Scientist: The target is gamma-glutamylcyclotransferase from Maritalea: MSTYFYFAYGSNLLNERLQNRCPTARPVANAFAPGYGVNFGKIGHDDHGGSGKGTIFKSDNANERVYGVVYEMHLEEASILDRIEGIHLTLPTTYIRDANFLVHTDAGDQFQTVTYIAEPDQTPPKPYQWYWALCLSGAIQNDLPKAHQEHLASFEHMPDPDPQRPGKLEAEMLLKKAGFDYLLGPEAA

The starting nanobody, numbered sequentially along its chain, is: QVQLVESGGGLVQAGGSLRLSCAASGFIFSDRIMYWYRQAPGKEREWVAAISKSGDSARYADSVKGRFTISRDNAKNTVYLQMNSLKPEDTAVYYCNVRRGSRPGGAKQYWGQGTQVTVSA

In silico complex, binder last:
């Protein structure tokens, strides 16, 4: 069975979220990309306007790093992941697949990965609380550096205006299953 | 300073072809997603295409999919738009665009001066 590496830095940091859609996904390393930052600058797509969603950007600070998880994926699931990331959509805010994204471990190993990048929007909306919680919970679950966890935790977020949004309900179920539903409490900022 | 210079526009009959170029400087070109936009008179600027850093992935607006091809040459710091089967509704000023993300969020956009494409019936 042929495999490839996927670098997750957003909501797919929570293993349960990615494995719910791509059951063969297996986390194999924590890694970082030097010279990159992360924010919630991608405009999400939905019926009521979108959450800010995670993306990475080449930073003006050469010492900045984005941390994430390298997953090993079965190649036959590549089209499933592409659909999850909205590659089939024809919107200006759509992620673009990058098949040659180099990441590094603290031990000095390197991985050539697939990842999904949308350059941040000029004035992005805040992430919905459930989306923000998926990202932060994944960072905690995988023991990404504490400074990176604190950085993700520092982003302002907002309630989802649609209490019955299927994505919200799924996220809340996964967060509860993984023991992270405490992140859905009152807005702490 | 970021500079983007478009060229290759002109007058062409419907069904014809044009190839636009955008020469980029003032940033590491191979590190950035590049975009094409267009603006017809009296209309809002609209997205046309985007291309990944390496050039191996591209996305298109529905109105141009199958007719336009975005490409790039990272050795020449240039992004291209091959426009085939042109229609009068493709008449617009075409702009290339690059974005520069920042903390805590958002991005600054940089635009060229544009190149005029006119498609006659």
């Amino acid at each position: 069975m042929s495999t490839y590496f996927y670098f997750a830095y957003g909501s797919n940091l929570l293993n349960e979220r990615l494995q719910n859609r791509c059951p063969t996904a297996r986390p194999v390393a924590n890694a970082f990309a030097p010279g990159y930052g992360v924010n919630f600058g991608k405009i999400g797509h939905d019926d009521h306007g979108g959450s800010g969603k995670g993306t990475i950007f080449k930073s003006d600070n050469a010492n900045e790093r984005v941390y994430g998880v390298v997953y090993e994926m079965h190649l036959e699931e590549a089209s499933i992941l592409d659909r999850i990331e909205g590659i089939h959509l024809t919107l200006p805010t759509t992620y673009i697949r990058d098949a040659n994204f180099l990441v590094h471990t603290d031990a000095g190993d390197q991985f050539q990965t697939v990842t999904y990048i949308a350059e941040p929007d000029q004035t992005p909306p805040k992430p919905y609380q459930w989306y923000w919680a998926l990202c932060l919970s994944g960072a905690i679950q995988n023991d990404l550096p504490k400074a990176h966890q604190e950085h993700l935790a520092s982003f302002e977020h907002m309630p989802d205006p649609d209490p019955q949004r299927p994505g919200k309900l799924e996220a809340e179920m996964l967060l509860k299953k993984a023991g992270f539903d405490y992140l859905l409490g009152p807005e702490a900022a | 300073q970021v500079q983007l210079v478009e060229s290759g526009g002109g007058l062409v009959q419907a069904g014809g072809s044009l190839r636009l170029s955008c020469a980029a400087s003032g940033f590491i070109f191979s590190d950035r997603i590049m975009y094409w936009y267009r603006q017809a008179p009296g209309k809002e600027r609209e997205w046309v295409a985007a291309i990944s850093k390496s050039g191996d992935s591209a996305r298109y607006a529905d109105s141009v999919k199958g007719r336009f091809t975005i490409s790039r040459d990272n050795a020449k710091n240039t992004v291209y738009l091959q426009m085939n089967s042109l229609k009068p509704e493709d008449t617009a000023v075409y702009y290339c665009n690059v974005r520069r993300g920042s903390r805590p969020g958002g991005a600054k956009q940089y635009w060229g001066q544009g190149t005029q494409v006119t498609v006659s019936a």

All structures and binding outcomes here come from computation, not measurement.

What do Arg103→Lys and Ala107→Leu, both in the binder's CDR3, do to complex formation?

Colleague: They are predicted to disfavour it. Neither this mutant nor the starting design docks reliably, so contacts cannot say why. The start remains the incumbent, our best design so far.

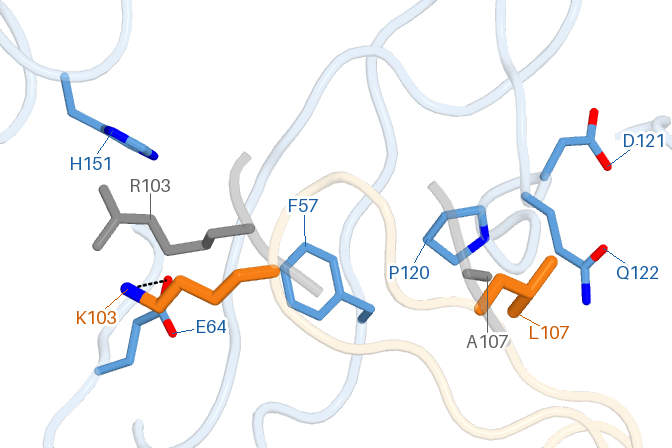
Arg103→Lys and Ala107→Leu (old side chains gray, new orange, target residues blue), with the target's Glu64, Pro120, Asp121 and His151. Only one of the repeated predictions is pictured each time, with dashes for its possible hydrogen bonds; the discussion ignores those that don't recur across predictions.

Scientist: Where does Asp31→Tyr, in CDR1, stand against the incumbent?

Colleague: Behind it in predicted binding. An aromatic ring replaces a negative charge, but there is no trustworthy pose to interpret.

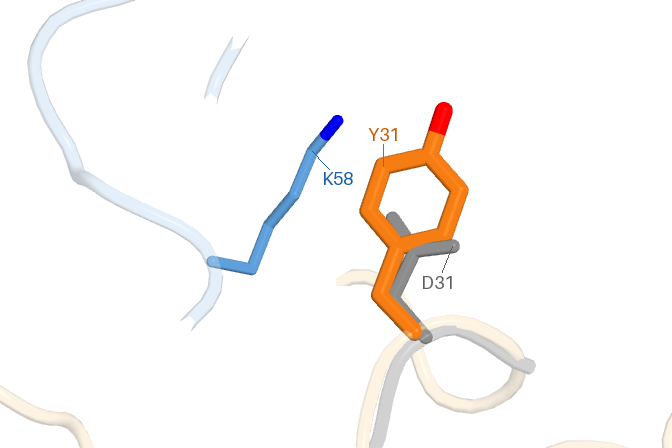
Asp31→Tyr, with the target's Lys58.

Scientist: Are Arg99→Ala and Gly105→Val, in CDR3, bad news for binding?

Colleague: Yes, as modelled. One removes a charge and the other restricts the backbone, but docking stays uncertain and neither can be singled out.

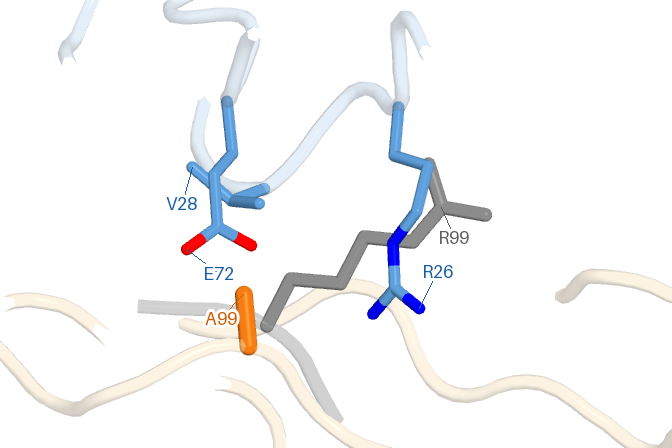
Arg99→Ala, with the old binder laid onto the new pose and the target's Arg26, Val28 and Glu72.

Scientist: What is the forecast for Ile33→Leu in CDR1 with Ser102→Ala in CDR3?

Colleague: Complex formation is predicted to be disfavoured. Both mutations are chemically modest, and with no settled pose the decline goes unexplained.

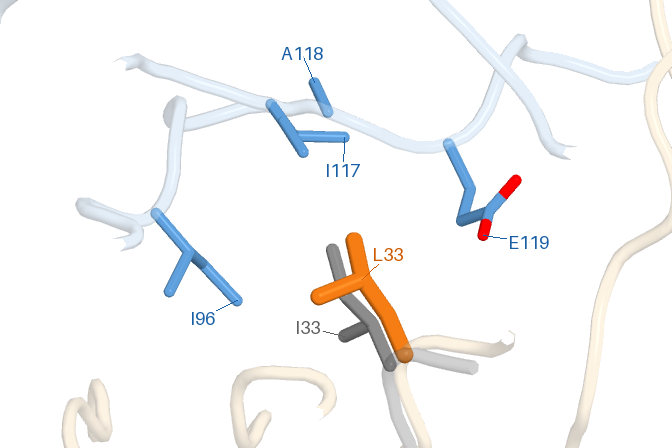
Ile33→Leu, with the target's Ile96, Ile117 and Glu119.

Scientist: How does Gly105→Gln, in CDR3, compare?

Colleague: It is predicted to come out ahead, and becomes the incumbent. A credible pose now appears, in which Gln105 hydrogen-bonds to the backbone of the target's Phe40 and rests against Phe40, Pro124 and Phe155. Glycine has no side chain to do either job, so glutamine probably anchors the loop.

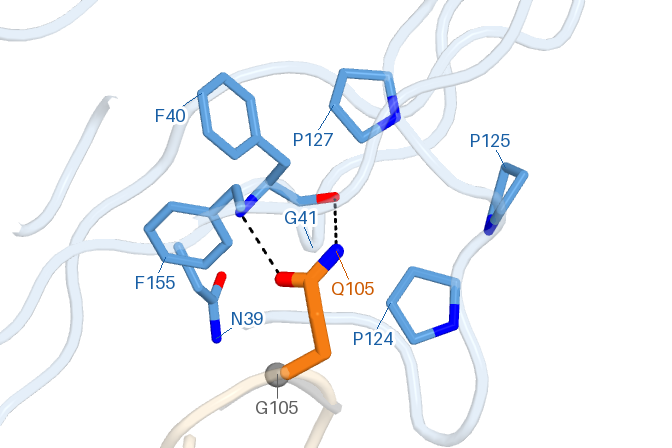
Gly105→Gln, with the target's Phe40, Pro124 and Phe155.

Scientist: Do Gly101→Asp and Gly106→Ser, in the same loop, hurt binding?

Colleague: Yes, badly, in the prediction. Gly101 only grazes the target's Phe57 and Pro120, and Gly106 skims Asn39 and the Pro120 to Pro124 loop, yet the mutant no longer docks reliably. One or both sites may need glycine's small size or flexibility.

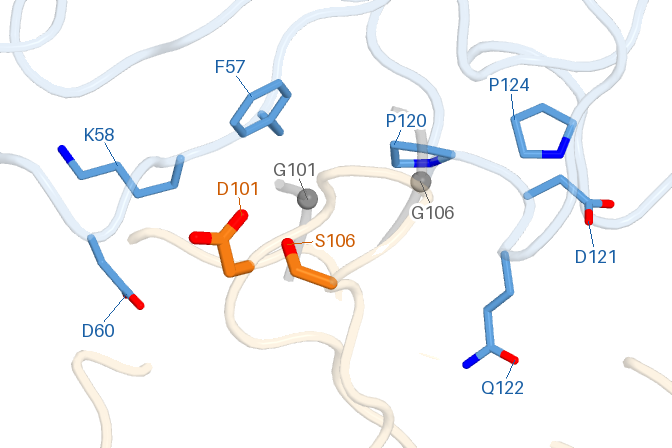
Gly101→Asp and Gly106→Ser, with the target's Phe57, Asp60, Asp121 and Pro124.

Scientist: What does Asp31→Leu, in CDR1, do to the complex?

Colleague: It is predicted to disfavour it strongly. Asp31 forms a salt bridge with the target's Lys58, and with leucine the pose becomes uncertain. Leucine is similar in size but uncharged, which suggests the charge matters.

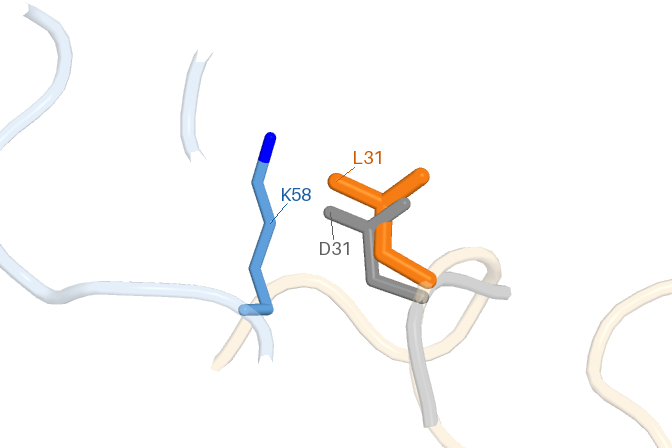
Asp31→Leu, with the target's Lys58.

Scientist: Where does Asp31→Phe with Arg99→Phe land?

Colleague: Far behind the incumbent in modelled binding, with no dependable pose. Phenylalanine can reproduce neither Asp31's salt bridge to the target's Lys58 nor Arg99's hydrogen bond to the backbone of the target's Glu119. Either loss could be responsible.

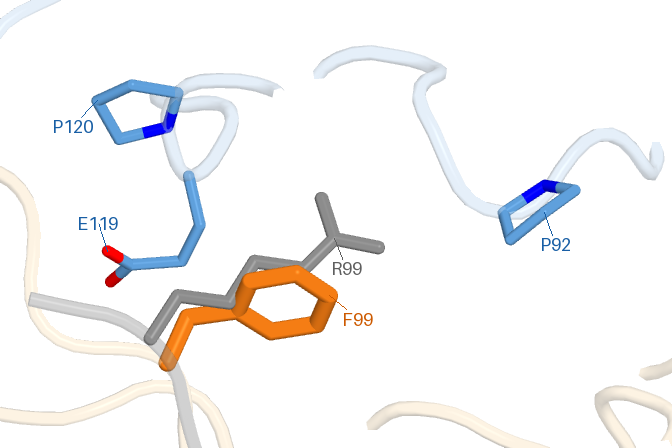
Arg99→Phe, with the target's Pro92, Glu119 and Pro120.

Scientist: Is Gln105→Asn a setback?

Colleague: No, it is predicted to be about neutral, so Gln105 stays. The shorter amide still bonds to the backbone of the target's Phe40 and lies against Phe40 and Phe155. It gives up Pro124 but gains packing with Asn39 and a bond to Gly41's backbone. Either amide seems to suit this site.

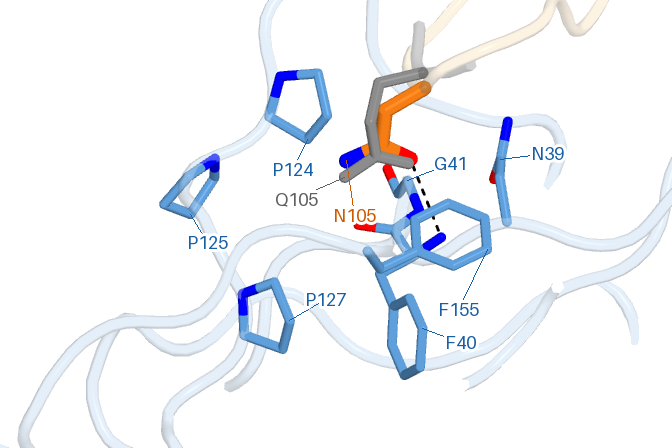
Gln105→Asn, with the target's Asn39, Phe40, Gly41, Pro124 and Phe155.

Scientist: What should we expect from Arg103→Glu, in CDR3?

Colleague: Complex formation is predicted to be heavily disfavoured. Arg103 makes a salt bridge with the target's Glu64 and a hydrogen bond with His151, while the mutant has no clear pose. Reversing the charge plausibly turns attraction to Glu64 into repulsion.

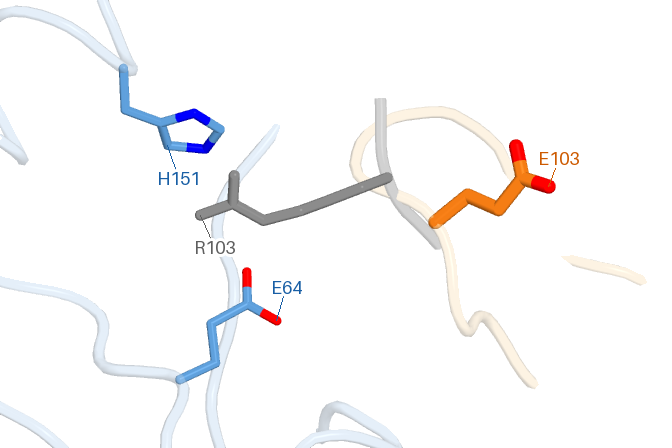
Arg103→Glu, with the target's Glu64 and His151.

Scientist: How does Arg99→Asp with Ser102→Asn measure up?

Colleague: Far behind in predicted binding, and its placement is unreliable. Aspartate puts an acid where Arg99 lies against the target's Glu119, which may repel. Ser102 bonds to the target's Asn39 through its backbone, which asparagine could in principle also do, but the two effects cannot be separated.

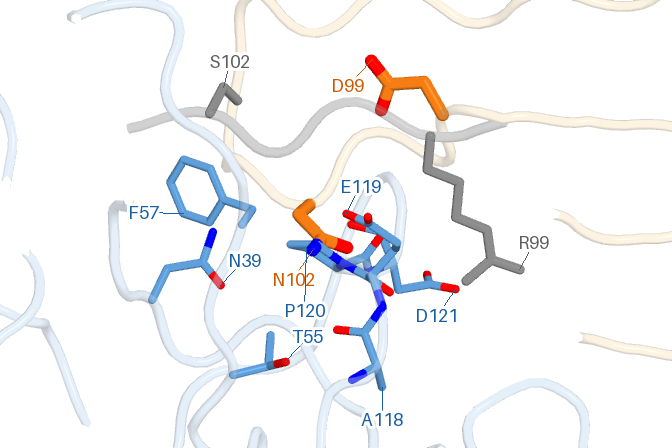
Arg99→Asp and Ser102→Asn, with the mutant laid onto the earlier design's pose and the target's Asn39 and Glu119.

Scientist: Is Ala50→Glu, in CDR2, with Arg99→Lys harmful?

Colleague: Yes, predicted binding falls and the pose is in doubt. Ala50 just brushes the target's Ile96, a hydrophobic neighbour that may not suit glutamate. Lysine keeps Arg99's charge but may miss its bond to the target's Glu119. Arg99 never changes alone, so its importance is an inference.

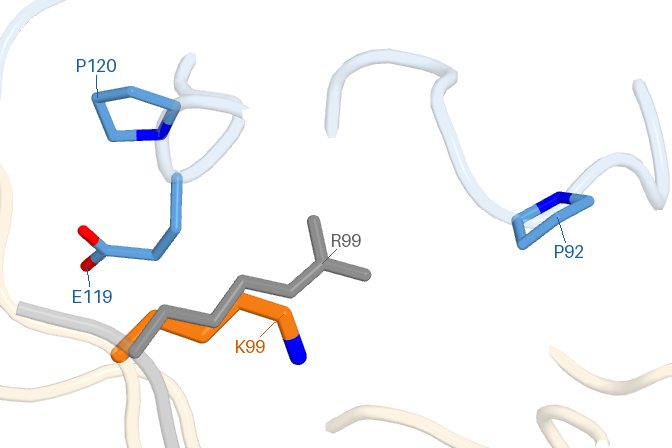
Arg99→Lys, with the target's Pro92, Glu119 and Pro120.

Scientist: What is the outlook for Gly106→Val by itself?

Colleague: The complex is predicted to be strongly disfavoured, with no convincing pose. Gly106 passes close to the target's Asn39 and the Pro120 to Pro124 loop. Together with the earlier serine mutant, this suggests little room for a side chain, or a backbone shape that needs glycine.

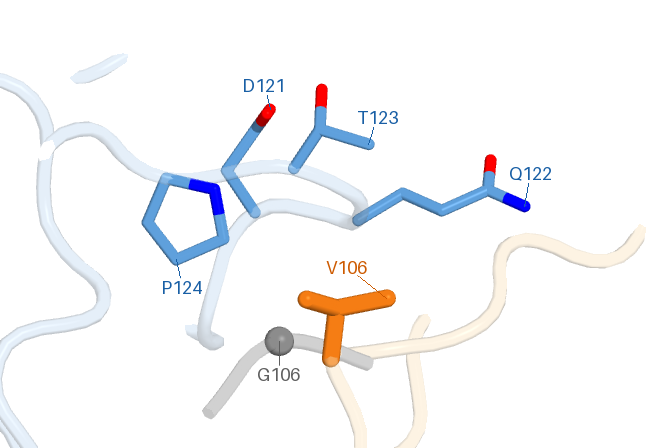
Gly106→Val, with the target's Asp121, Gln122, Thr123 and Pro124.

Scientist: Where does Tyr35→Pro, at the end of CDR1, stand?

Colleague: Behind, by the prediction, and docking becomes uncertain. Tyr35 leans on the target's Glu119. Proline removes that ring and a backbone hydrogen-bond donor, so it may also disturb the nanobody's own strand.

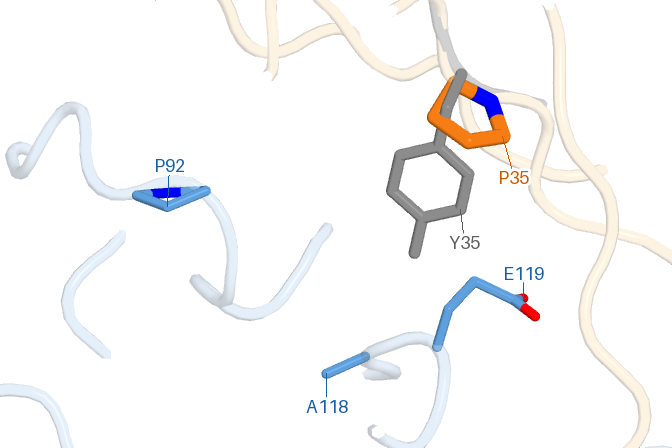
Tyr35→Pro, with the target's Pro92, Ala118 and Glu119.

Scientist: Are Lys53→Arg in CDR2 and Ala107→Ser in CDR3 bad news?

Colleague: No, they are predicted to help, and this mutant becomes the incumbent. Arg53 keeps lysine's hydrogen bond to the target's Tyr36 and salt bridge with Asp98, and adds packing against Phe101. Ala107 already touches the target's Pro120 and pairs backbone to backbone with Asp121. Ser107 extends that pairing to Gln122, and its hydroxyl can bond to the backbone of all three. Either mutation, or both, may account for the gain.

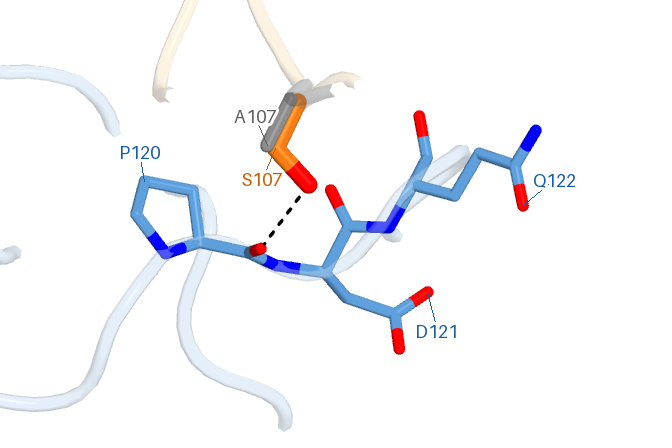
Ala107→Ser, with the target's Pro120, Asp121 and Gln122.

Scientist: What does Gln105→Gly do in this background?

Colleague: It is predicted to disfavour the complex. The bond to the target's Phe40 and the packing with Phe40 and Pro124 vanish, leaving a faint touch on Asn39. The binder's Gly106 also loses its backbone bond to Asn39, so glutamine seems to hold its neighbour in place too. Gln105 stays.

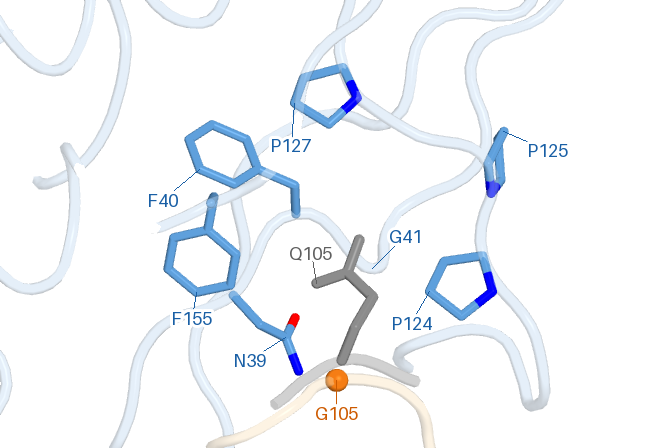
Gln105→Gly, with the target's Asn39, Phe40 and Pro124.

Scientist: How does Arg100→Lys, in CDR3, fare against the incumbent?

Colleague: It moves ahead in predicted binding and takes over. Both residues form a salt bridge with the target's Asp60, so that contact does not explain the gain. The binder's Arg103 picks up a hydrogen bond to the target's His151, hinting that the loop settles a little differently.

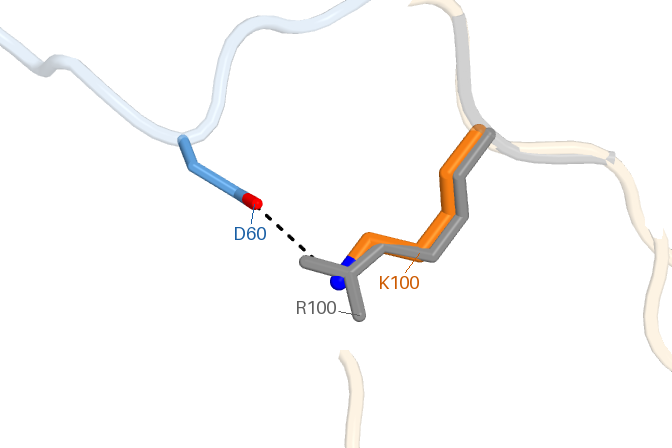
Arg100→Lys, with the target's Asp60.

Scientist: Do Arg59→Ile in CDR2 and Pro104→Ser in CDR3 harm binding?

Colleague: No, the predicted improvement is large, and both are kept. Arg59 bonds to the backbone of the target's Ile87 and Leu89 and lies against Ile87 and Ile96. Ile59 gives up those bonds and nestles against Thr94 and Ile96, a patch that may prefer a compact hydrophobic residue. Position 104 makes only glancing contact either way, though serine could loosen the loop.

Elsewhere, the binder's Ile28 gains packing with the target's Lys58, Asp31 a bond to Tyr36, and Tyr35 a bond to Glu119's backbone. The binder's Asp56 loses its bond to Asn100, and Asp62 its packing with Thr90. The interface appears to readjust, and neither mutation can take the credit alone.

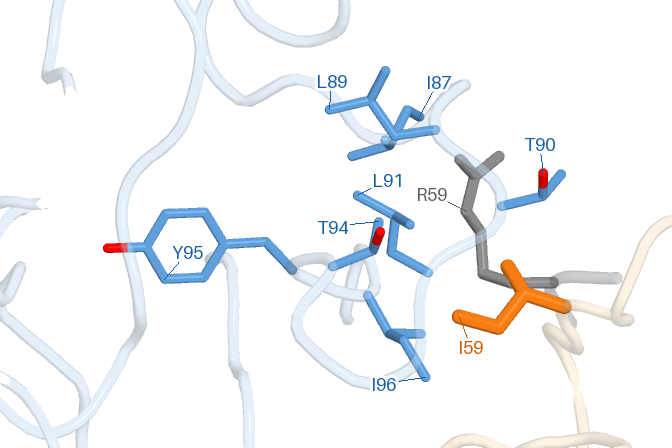
Arg59→Ile, with the target's Ile87, Leu89, Thr94 and Ile96.

Scientist: Which design is best overall?

Colleague: That last mutant, which carries Lys53→Arg, Arg59→Ile, Arg100→Lys, Pro104→Ser, Gly105→Gln and Ala107→Ser. It is predicted to bind far better than the start, with a confidently modelled interface. Its sequence is: QVQLVESGGGLVQAGGSLRLSCAASGFIFSDRIMYWYRQAPGKEREWVAAISRSGDSAIYADSVKGRFTISRDNAKNTVYLQMNSLKPEDTAVYYCNVRKGSRSQGSKQYWGQGTQVTVSA

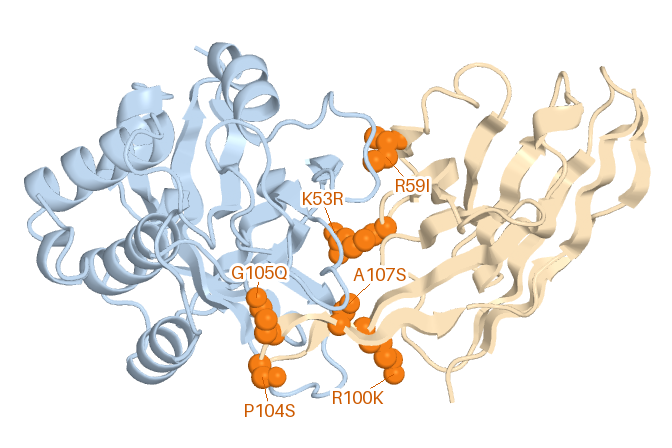
The final complex, with the target pale blue, the binder pale orange and side chains that differ from the start as orange spheres.

Scientist: So what does this target want from a binder?

Colleague: The predictions favour a CDR3 that hydrogen-bonds to exposed target backbone. That means an amide at binder position 105 for the target's Phe40, glycine at 106 beside Asn39, and probably a small polar residue at 107 along Pro120 to Gln122.

They also favour matched charges: the binder's Asp31 with the target's Lys58, Arg53 with Asp98, Lys100 with Asp60, and Arg103 near Glu64 and His151. The binder's Ile33, Tyr35 and Arg99 gather around the target's Glu119. Hydrophobic packing comes from Ile33 and Ile59 against the target's Ile96, and from framework Trp47 against Thr90 to Pro92.

They argue against hydrophobic residues at binder position 31, proline at 35, an acid at 103, glycine at 105 and added bulk at 106. Replacing Arg99 also looks risky, though that evidence comes only from paired mutations.